# A minibinder at a tyrosine-bearing helix of a DUF2383 protein

A tyrosine, set among charged side chains on a helix, marked this site on the DUF2383 domain-containing protein of Planctobacterium marinum. Everything said here about structures and binding was computed, not measured.

Target: MNESISNKAEYIFVQRLQEVCKHLSSFYSNAAAHASTYMLRTHMQAFNSVMREAVESLLPFQSNRLKLSEQNNDALCKVESAYKEQQSQLSQLPTTAWVMDSNKRLREFLALLRKLTQAQEDKLLRYVLSDITAQLQLKHDQLLEKLNRQQDRFPASVN

Starting binder: MDLYKLAKRQGKRAKEIFKHRLKRKGLEDDPEPKEFLKTMNERFDSAAKKLKKAEDDGDDEESVDDALDEIFSLFFEFWDYF

Predicted structure:
Amino acid sequence: MNESISNKAEYIFVQRLQEVCKHLSSFYSNAAAHASTYMLRTHMQAFNSVMREAVESLLPFQSNRLKLSEQNNDALCKVESAYKEQQSQLSQLPTTAWVMDSNKRLREFLALLRKLTQAQEDKLLRYVLSDITAQLQLKHDQLLEKLNRQQDRFPASVN
Amino acid sequence: MDLYKLAKRQGKRAKEIFKHRLKRKGLEDDPEPKEFLKTMNERFDSAAKKLKKAEDDGDDEESVDDALDEIFSLFFEFWDYF
């Protein structure tokens, strides 16, 4: 019942987001170890670094009691679950498959981060969140540019 | 927290995102997005200077908040161009 504390459990925004970032850090660390090329390894390590930095930059807000709506927590859970599922399959999937799927999951997480960032009333927290979002978006765009140069191997990296 | 330093960093990141998207779309030589980039850089610099002045002068919370709101709005205008 604790993790499954009733459906009415409070979702503390900063703590929940840090937890999600830690899970994404774990995924990107493992993805780097499974990367088939130096380019992919470097980008997965960069995503990992951004996620670790995000957890650290949120530490000053850890005592903040801002609540996360049930709808937004559900969206975070979907992102988190998708990354956990994909992590268990890294050794079994071809590189093209897990890279394309992780790109889709990152786009979903970025869209959610932007929504959460714009909704924040605490200006300092909003500012920190916008920086995290921008760092992730930049690394995502850089990866898409490099995948576009290798289009025969990674068709339809549409973002 | 040094808000001016963070504002300058946010402006740099917004510009980097814009330039990468411009390159990816093949629009590096298009005058319209180039003019947008120039205008937005000027607006970011102006807003960051307002923030620094408000911090240096010890202005009230409202003046600092107004400068932060302006910078935050500019950041998403960059983001939404594409």

The 82-residue binder laid its first and third helices around the target's Tyr127. Every edit was made in the binder, and residues numbered above 100 belong to the target. Each variant was built on, and compared with, the best design so far, called the working design.

## Along the first helix

With Leu6→Gln and Ile17→Val together, predicted binding went down. Leu6 had rested against Tyr127, and Ile17 against Ala134, Gln137 and Leu138. The variant could not be placed reliably on the target, so neither edit could be singled out, and both were dropped.

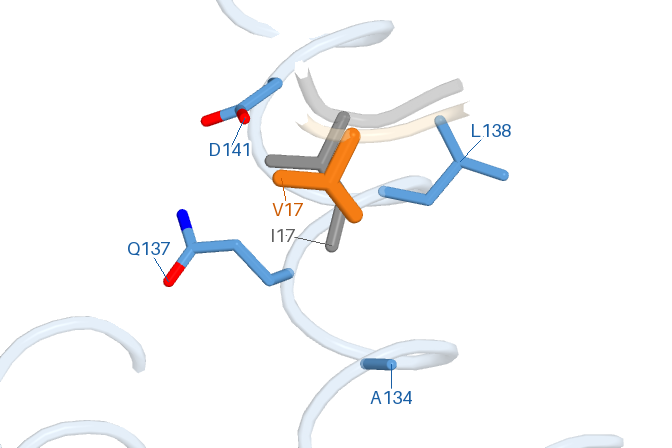
Ile17→Val near the target's Ala134, Gln137 and Leu138, with the old side chain gray, the new one orange and target residues blue. Dashes in these pictures mark polar contacts in a single prediction; the discussion ignores those that don't recur across predictions.

The Arg9→Lys and Arg21→Asn variant was predicted to perform worse than the working design. The arginines had formed salt bridges with Asp131 and Asp141, respectively. Lysine keeps the charge and asparagine does not, but the modelled placement was too uncertain to show new contacts. Neither edit was kept.

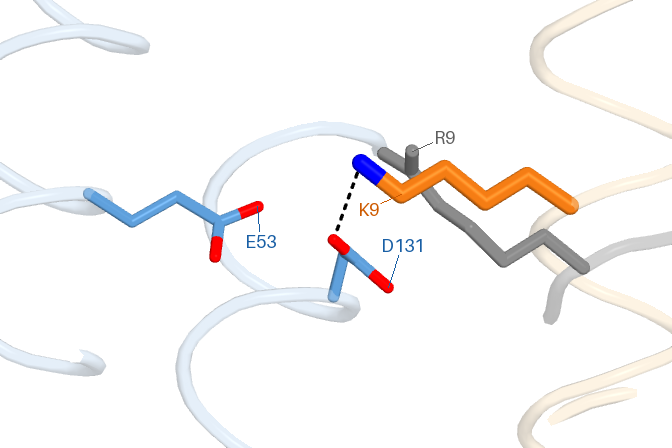
Arg9→Lys with the target's Glu53 and Asp131.

## The third helix and its neighbors

Leu68→Ser shifted predicted binding strongly in the favorable direction and entered the working design. Leu68 had leaned on Tyr127, whereas serine touched Lys123. The binder's Leu3 and Ala7 now lay against Tyr127, and Met1 reached Leu124. The smaller side chain may have let the first helix settle around the tyrosine.

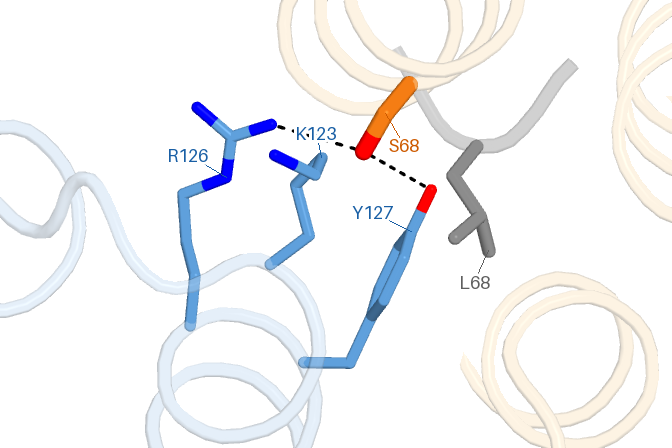
Leu68→Ser with the target's Lys123, Arg126 and Tyr127.

For the Phe76→Trp variant, the interface was predicted to bind better, and the edit was kept. Tryptophan retained phenylalanine's contacts with Arg114 and Gln118 and added Thr117, while Ser68 gained a backbone hydrogen bond with Tyr127. The broader ring probably covered these polar side chains more fully.

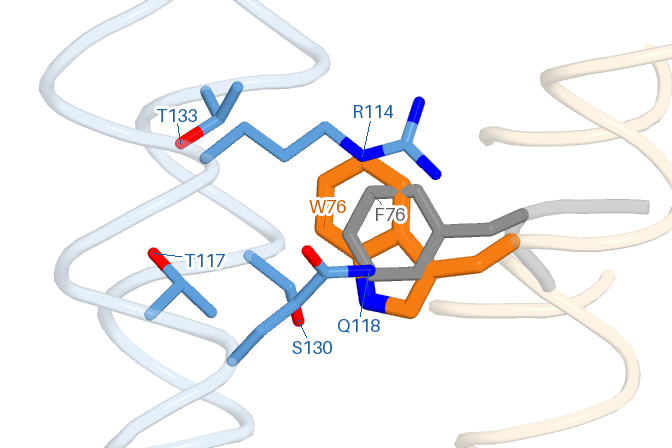
Phe76→Trp with the target's Arg114, Thr117 and Gln118.

For predicted binding, Phe72→Ile was severely detrimental, so phenylalanine stayed. Its ring had spanned Thr117, Gln118, Arg126 and Tyr127, but isoleucine reached only the last two. The binder's Met1 also left the target's Pro60 and Phe61. A short, branched side chain apparently could not replace the ring.

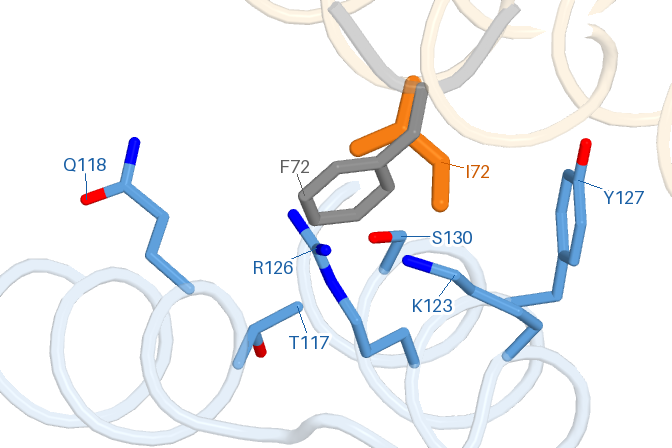
Phe72→Ile with the target's Thr117, Gln118, Arg126 and Tyr127.

Owing to Asp80→Gly, the modelled complex weakened sharply, and the edit was discarded. Aspartate had formed a salt bridge with Arg114, while glycine made no lasting contact. The lost charge pair was a likely cause, perhaps compounded by glycine's tendency to loosen helices.

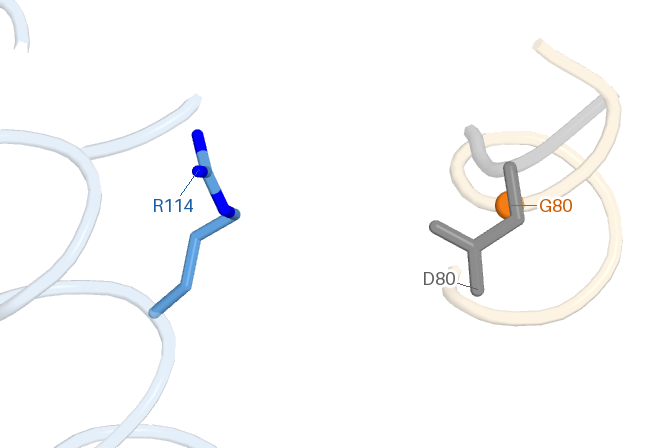
Asp80→Gly beside the target's Arg114.

## Around Ala134, Tyr127 and Asp131

With Ile17→Val and Trp79→Ile, predicted binding went up, and both were carried forward. Valine kept isoleucine's contacts with Ala134 and Leu138 and added Gln137. Trp79 had covered Thr133, Ala134 and Gln137, but Ile79 made no consistent contact. Less bulk may have let the first helix approach, since Arg21 now touched Gln137, though neither edit was tested alone.

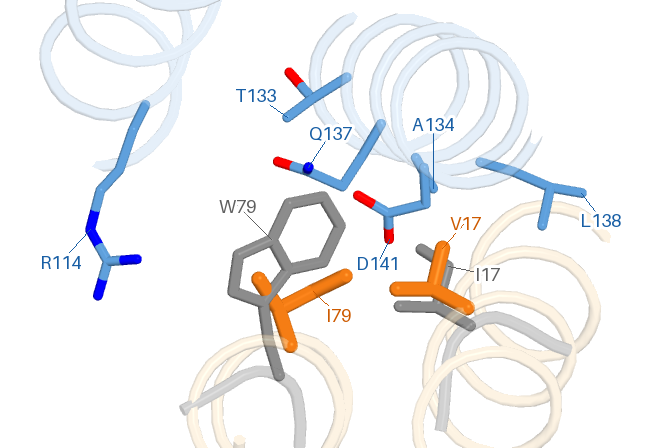
Ile17→Val and Trp79→Ile with the target's Thr133, Ala134, Gln137 and Leu138.

The Ala7→Val variant was predicted to perform far worse than the working design and was set aside. Both residues touched Tyr127, but the binder's Val17 lost Ala134 and Ser68 lost Lys123. Extra bulk against the tyrosine plausibly displaced the binder.

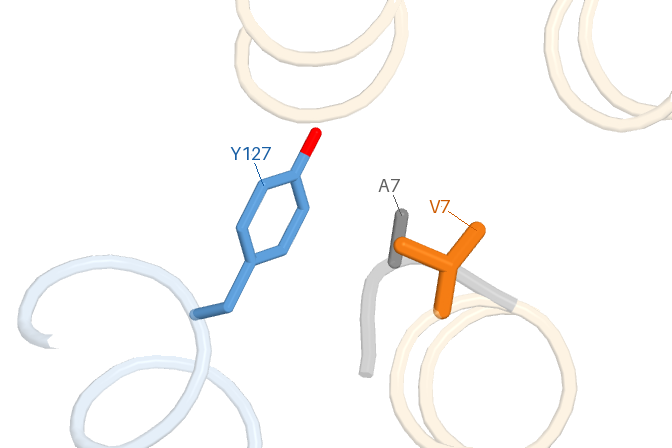
Ala7→Val beside the target's Tyr127.

Val17→Met shifted modelled binding very unfavorably, and valine remained. Methionine kept Gln137 but gave up Ala134 and Leu138, and the binder's Ala7 came away from Tyr127. A new salt bridge between Lys23 and Glu145 did not compensate. This small hydrophobic patch seemed to suit a compact side chain.

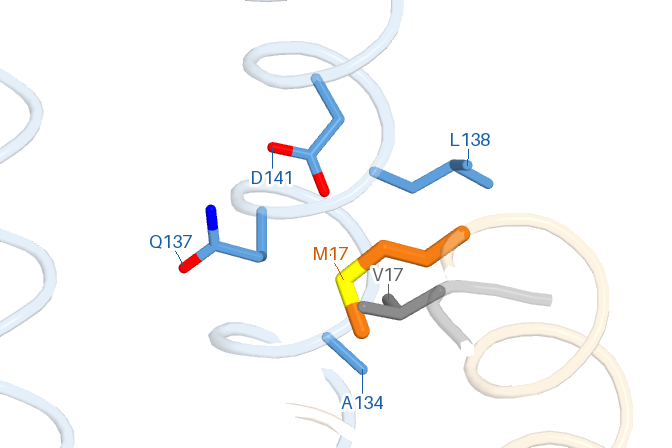
Val17→Met with the target's Ala134, Gln137 and Leu138.

For the Arg9→Lys variant, the interface was predicted to bind about the same, so arginine stayed. Lysine reproduced both the close contact and the salt bridge with Asp131, suggesting that either positive side chain served.

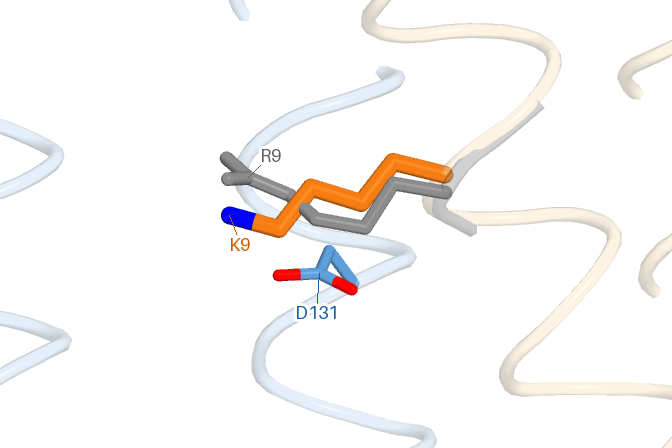
Arg9→Lys beside the target's Asp131.

Together, Leu6→Val, Ala7→Lys and Phe72→Tyr were highly detrimental to predicted binding, and none was kept. Val6 held Tyr127 but lost leucine's reach to Leu124 and Val128. Lys7 still touched Tyr127, and Tyr72 kept the phenylalanine's contacts except Gln118. Crowding at position 7 would fit the earlier Ala7→Val result, but the edits could not be separated.

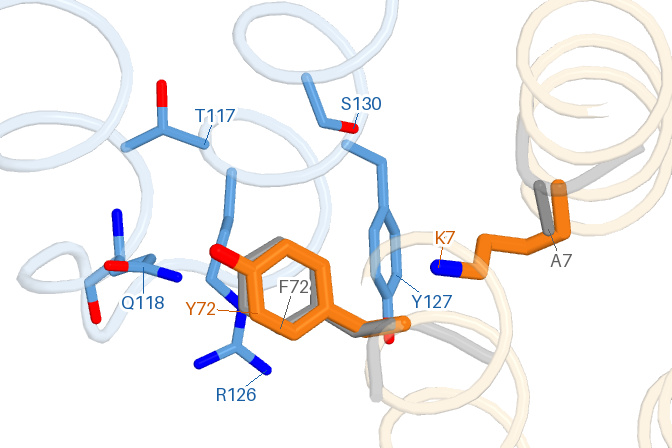
Phe72→Tyr and Ala7→Lys with the target's Thr117, Gln118, Arg126 and Tyr127.

Owing to Leu3→Pro, Gln10→Leu and Arg13→Asp, the modelled complex strengthened, and all three joined the working design. Pro3 kept Leu124 but let go of Lys123 and Tyr127. Leu10 offered a more hydrophobic surface to glutamine's former partners, Tyr127, Ser130 and Asp131. Asp13 lost arginine's contacts with Ala134 and Gln135 and replaced its salt bridge to Asp131 with a nearby like charge. The contacts did not readily explain the gain, and no single edit could be credited.

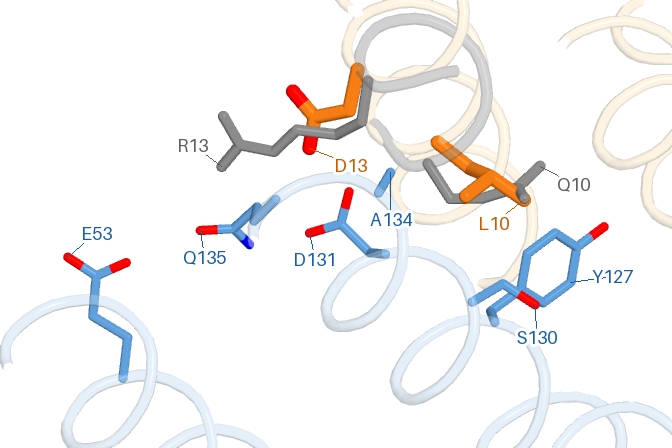
Gln10→Leu and Arg13→Asp with the target's Tyr127, Ser130, Asp131 and Ala134.

## Tyr127 and the surface toward Pro60

With Ala7→Gly, predicted binding stayed roughly put, and alanine was retained. Glycine only grazed Tyr127, where alanine had rested against it. Staying small apparently mattered more here than the methyl group's contact.

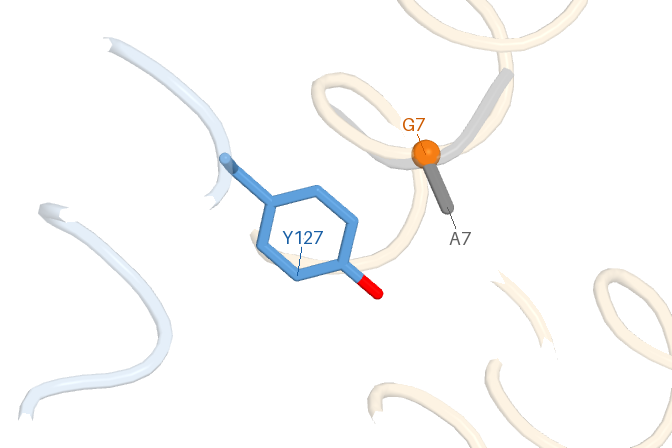
Ala7→Gly beside the target's Tyr127.

Phe72→Ile, tried on this newer background, was predicted to perform far worse than the working design and was dropped. Isoleucine kept Arg126 and Tyr127 but lost the ring's contact with Lys123. The binder's Met1 also parted from the target's Pro60, Phe61 and Leu124, suggesting that the ring helped seat the whole binder.

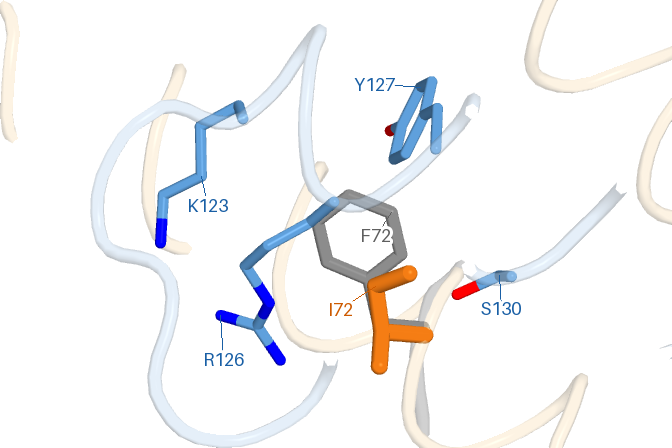
Phe72→Ile with the target's Lys123, Arg126 and Tyr127.

Met1→Pro with Phe72→Ile shifted predicted binding steeply downward, and neither was kept. Pro1 retained the target's Pro60 and Phe61 but not Leu124, and Ile72 again missed Lys123. Since Phe72→Ile alone had caused a large drop, proline's own effect remained unclear.

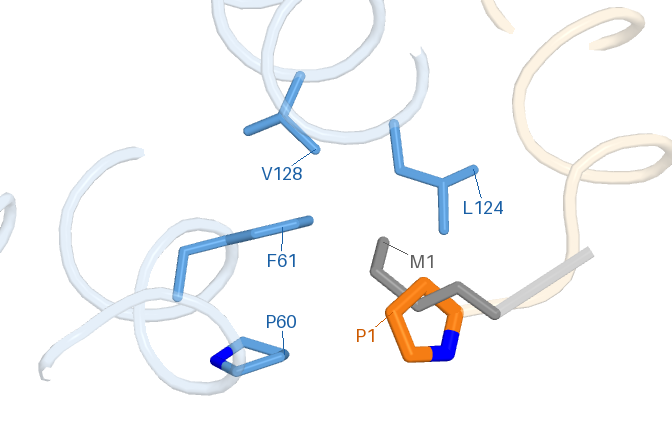
Met1→Pro with the target's Pro60, Phe61 and Leu124.

For the Pro3→Val, Arg21→Lys and Leu51→Ala variant, the interface was predicted to bind worse, so the working design stood. Val3 met Tyr127 instead of Leu124. Lys21 only brushed Asp141, losing arginine's salt bridge and its Gln137 contact, while Ala51 lost leucine's faint touch on Tyr127. The broken salt bridge was a plausible cause, though it was not isolated.

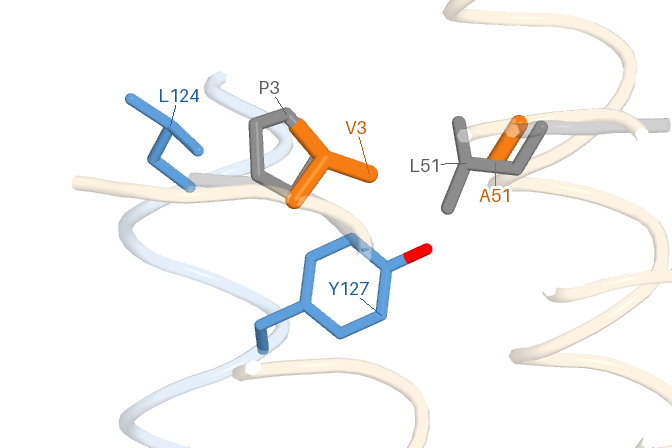
Pro3→Val and Leu51→Ala with the target's Leu124 and Tyr127.

For modelled binding, Ala7→Gly with Phe72→Ile was strongly detrimental, and both were discarded. Gly7 traded alanine's side-chain contact for a backbone hydrogen bond with Tyr127, and Ile72 again lost Lys123. The separate variants pointed to Phe72→Ile as the main cause.

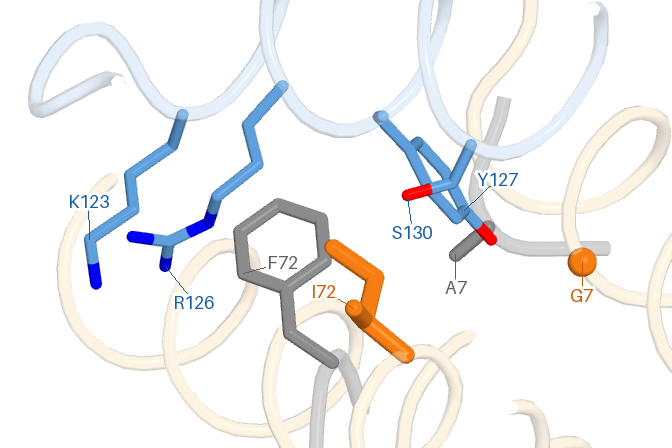
Phe72→Ile and Ala7→Gly with the target's Lys123, Arg126 and Tyr127.

## The resulting interface

The best design carried Leu3→Pro, Gln10→Leu, Arg13→Asp, Ile17→Val, Leu68→Ser, Phe76→Trp and Trp79→Ile. Its interface was modelled with confidence, and it was predicted to bind far better than the start.

Final binder: MDPYKLAKRLGKDAKEVFKHRLKRKGLEDDPEPKEFLKTMNERFDSAAKKLKKAEDDGDDEESVDDASDEIFSLFWEFIDYF

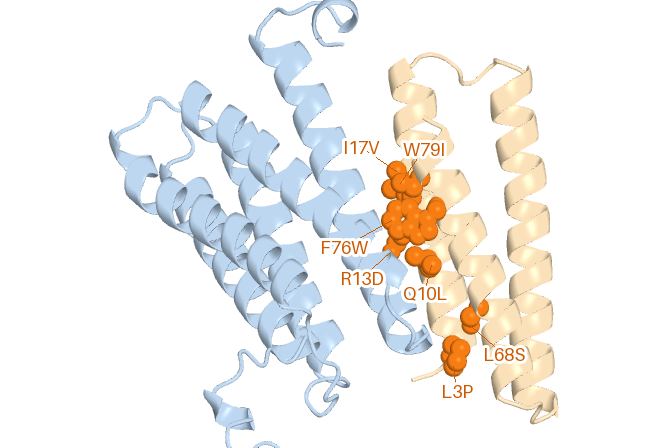
The whole final complex, with the target pale blue, the binder pale orange and side chains that differ from the start as orange spheres.

The predictions favored a binder that enclosed the target's Tyr127 without crowding it. That meant serine rather than leucine at 68, alanine or glycine at 7, and phenylalanine at 72, lying across Lys123, Arg126 and Tyr127. Leu6 and Leu10 completed this cluster and Met1 reached the target's Pro60 and Phe61, though their separate contributions were not established.

Farther out, the predictions favored tryptophan at 76 against Arg114 and Gln118, aspartate at 80 paired with Arg114, and a compact hydrophobic residue at 17 against Ala134 and Leu138. Either arginine or lysine at 9 suited Asp131. Arginine at 21, facing Asp141, seemed worth keeping, on weaker evidence. The clearest things to avoid, by these predictions, were isoleucine at 72, added bulk at 7, methionine at 17 and glycine at 80.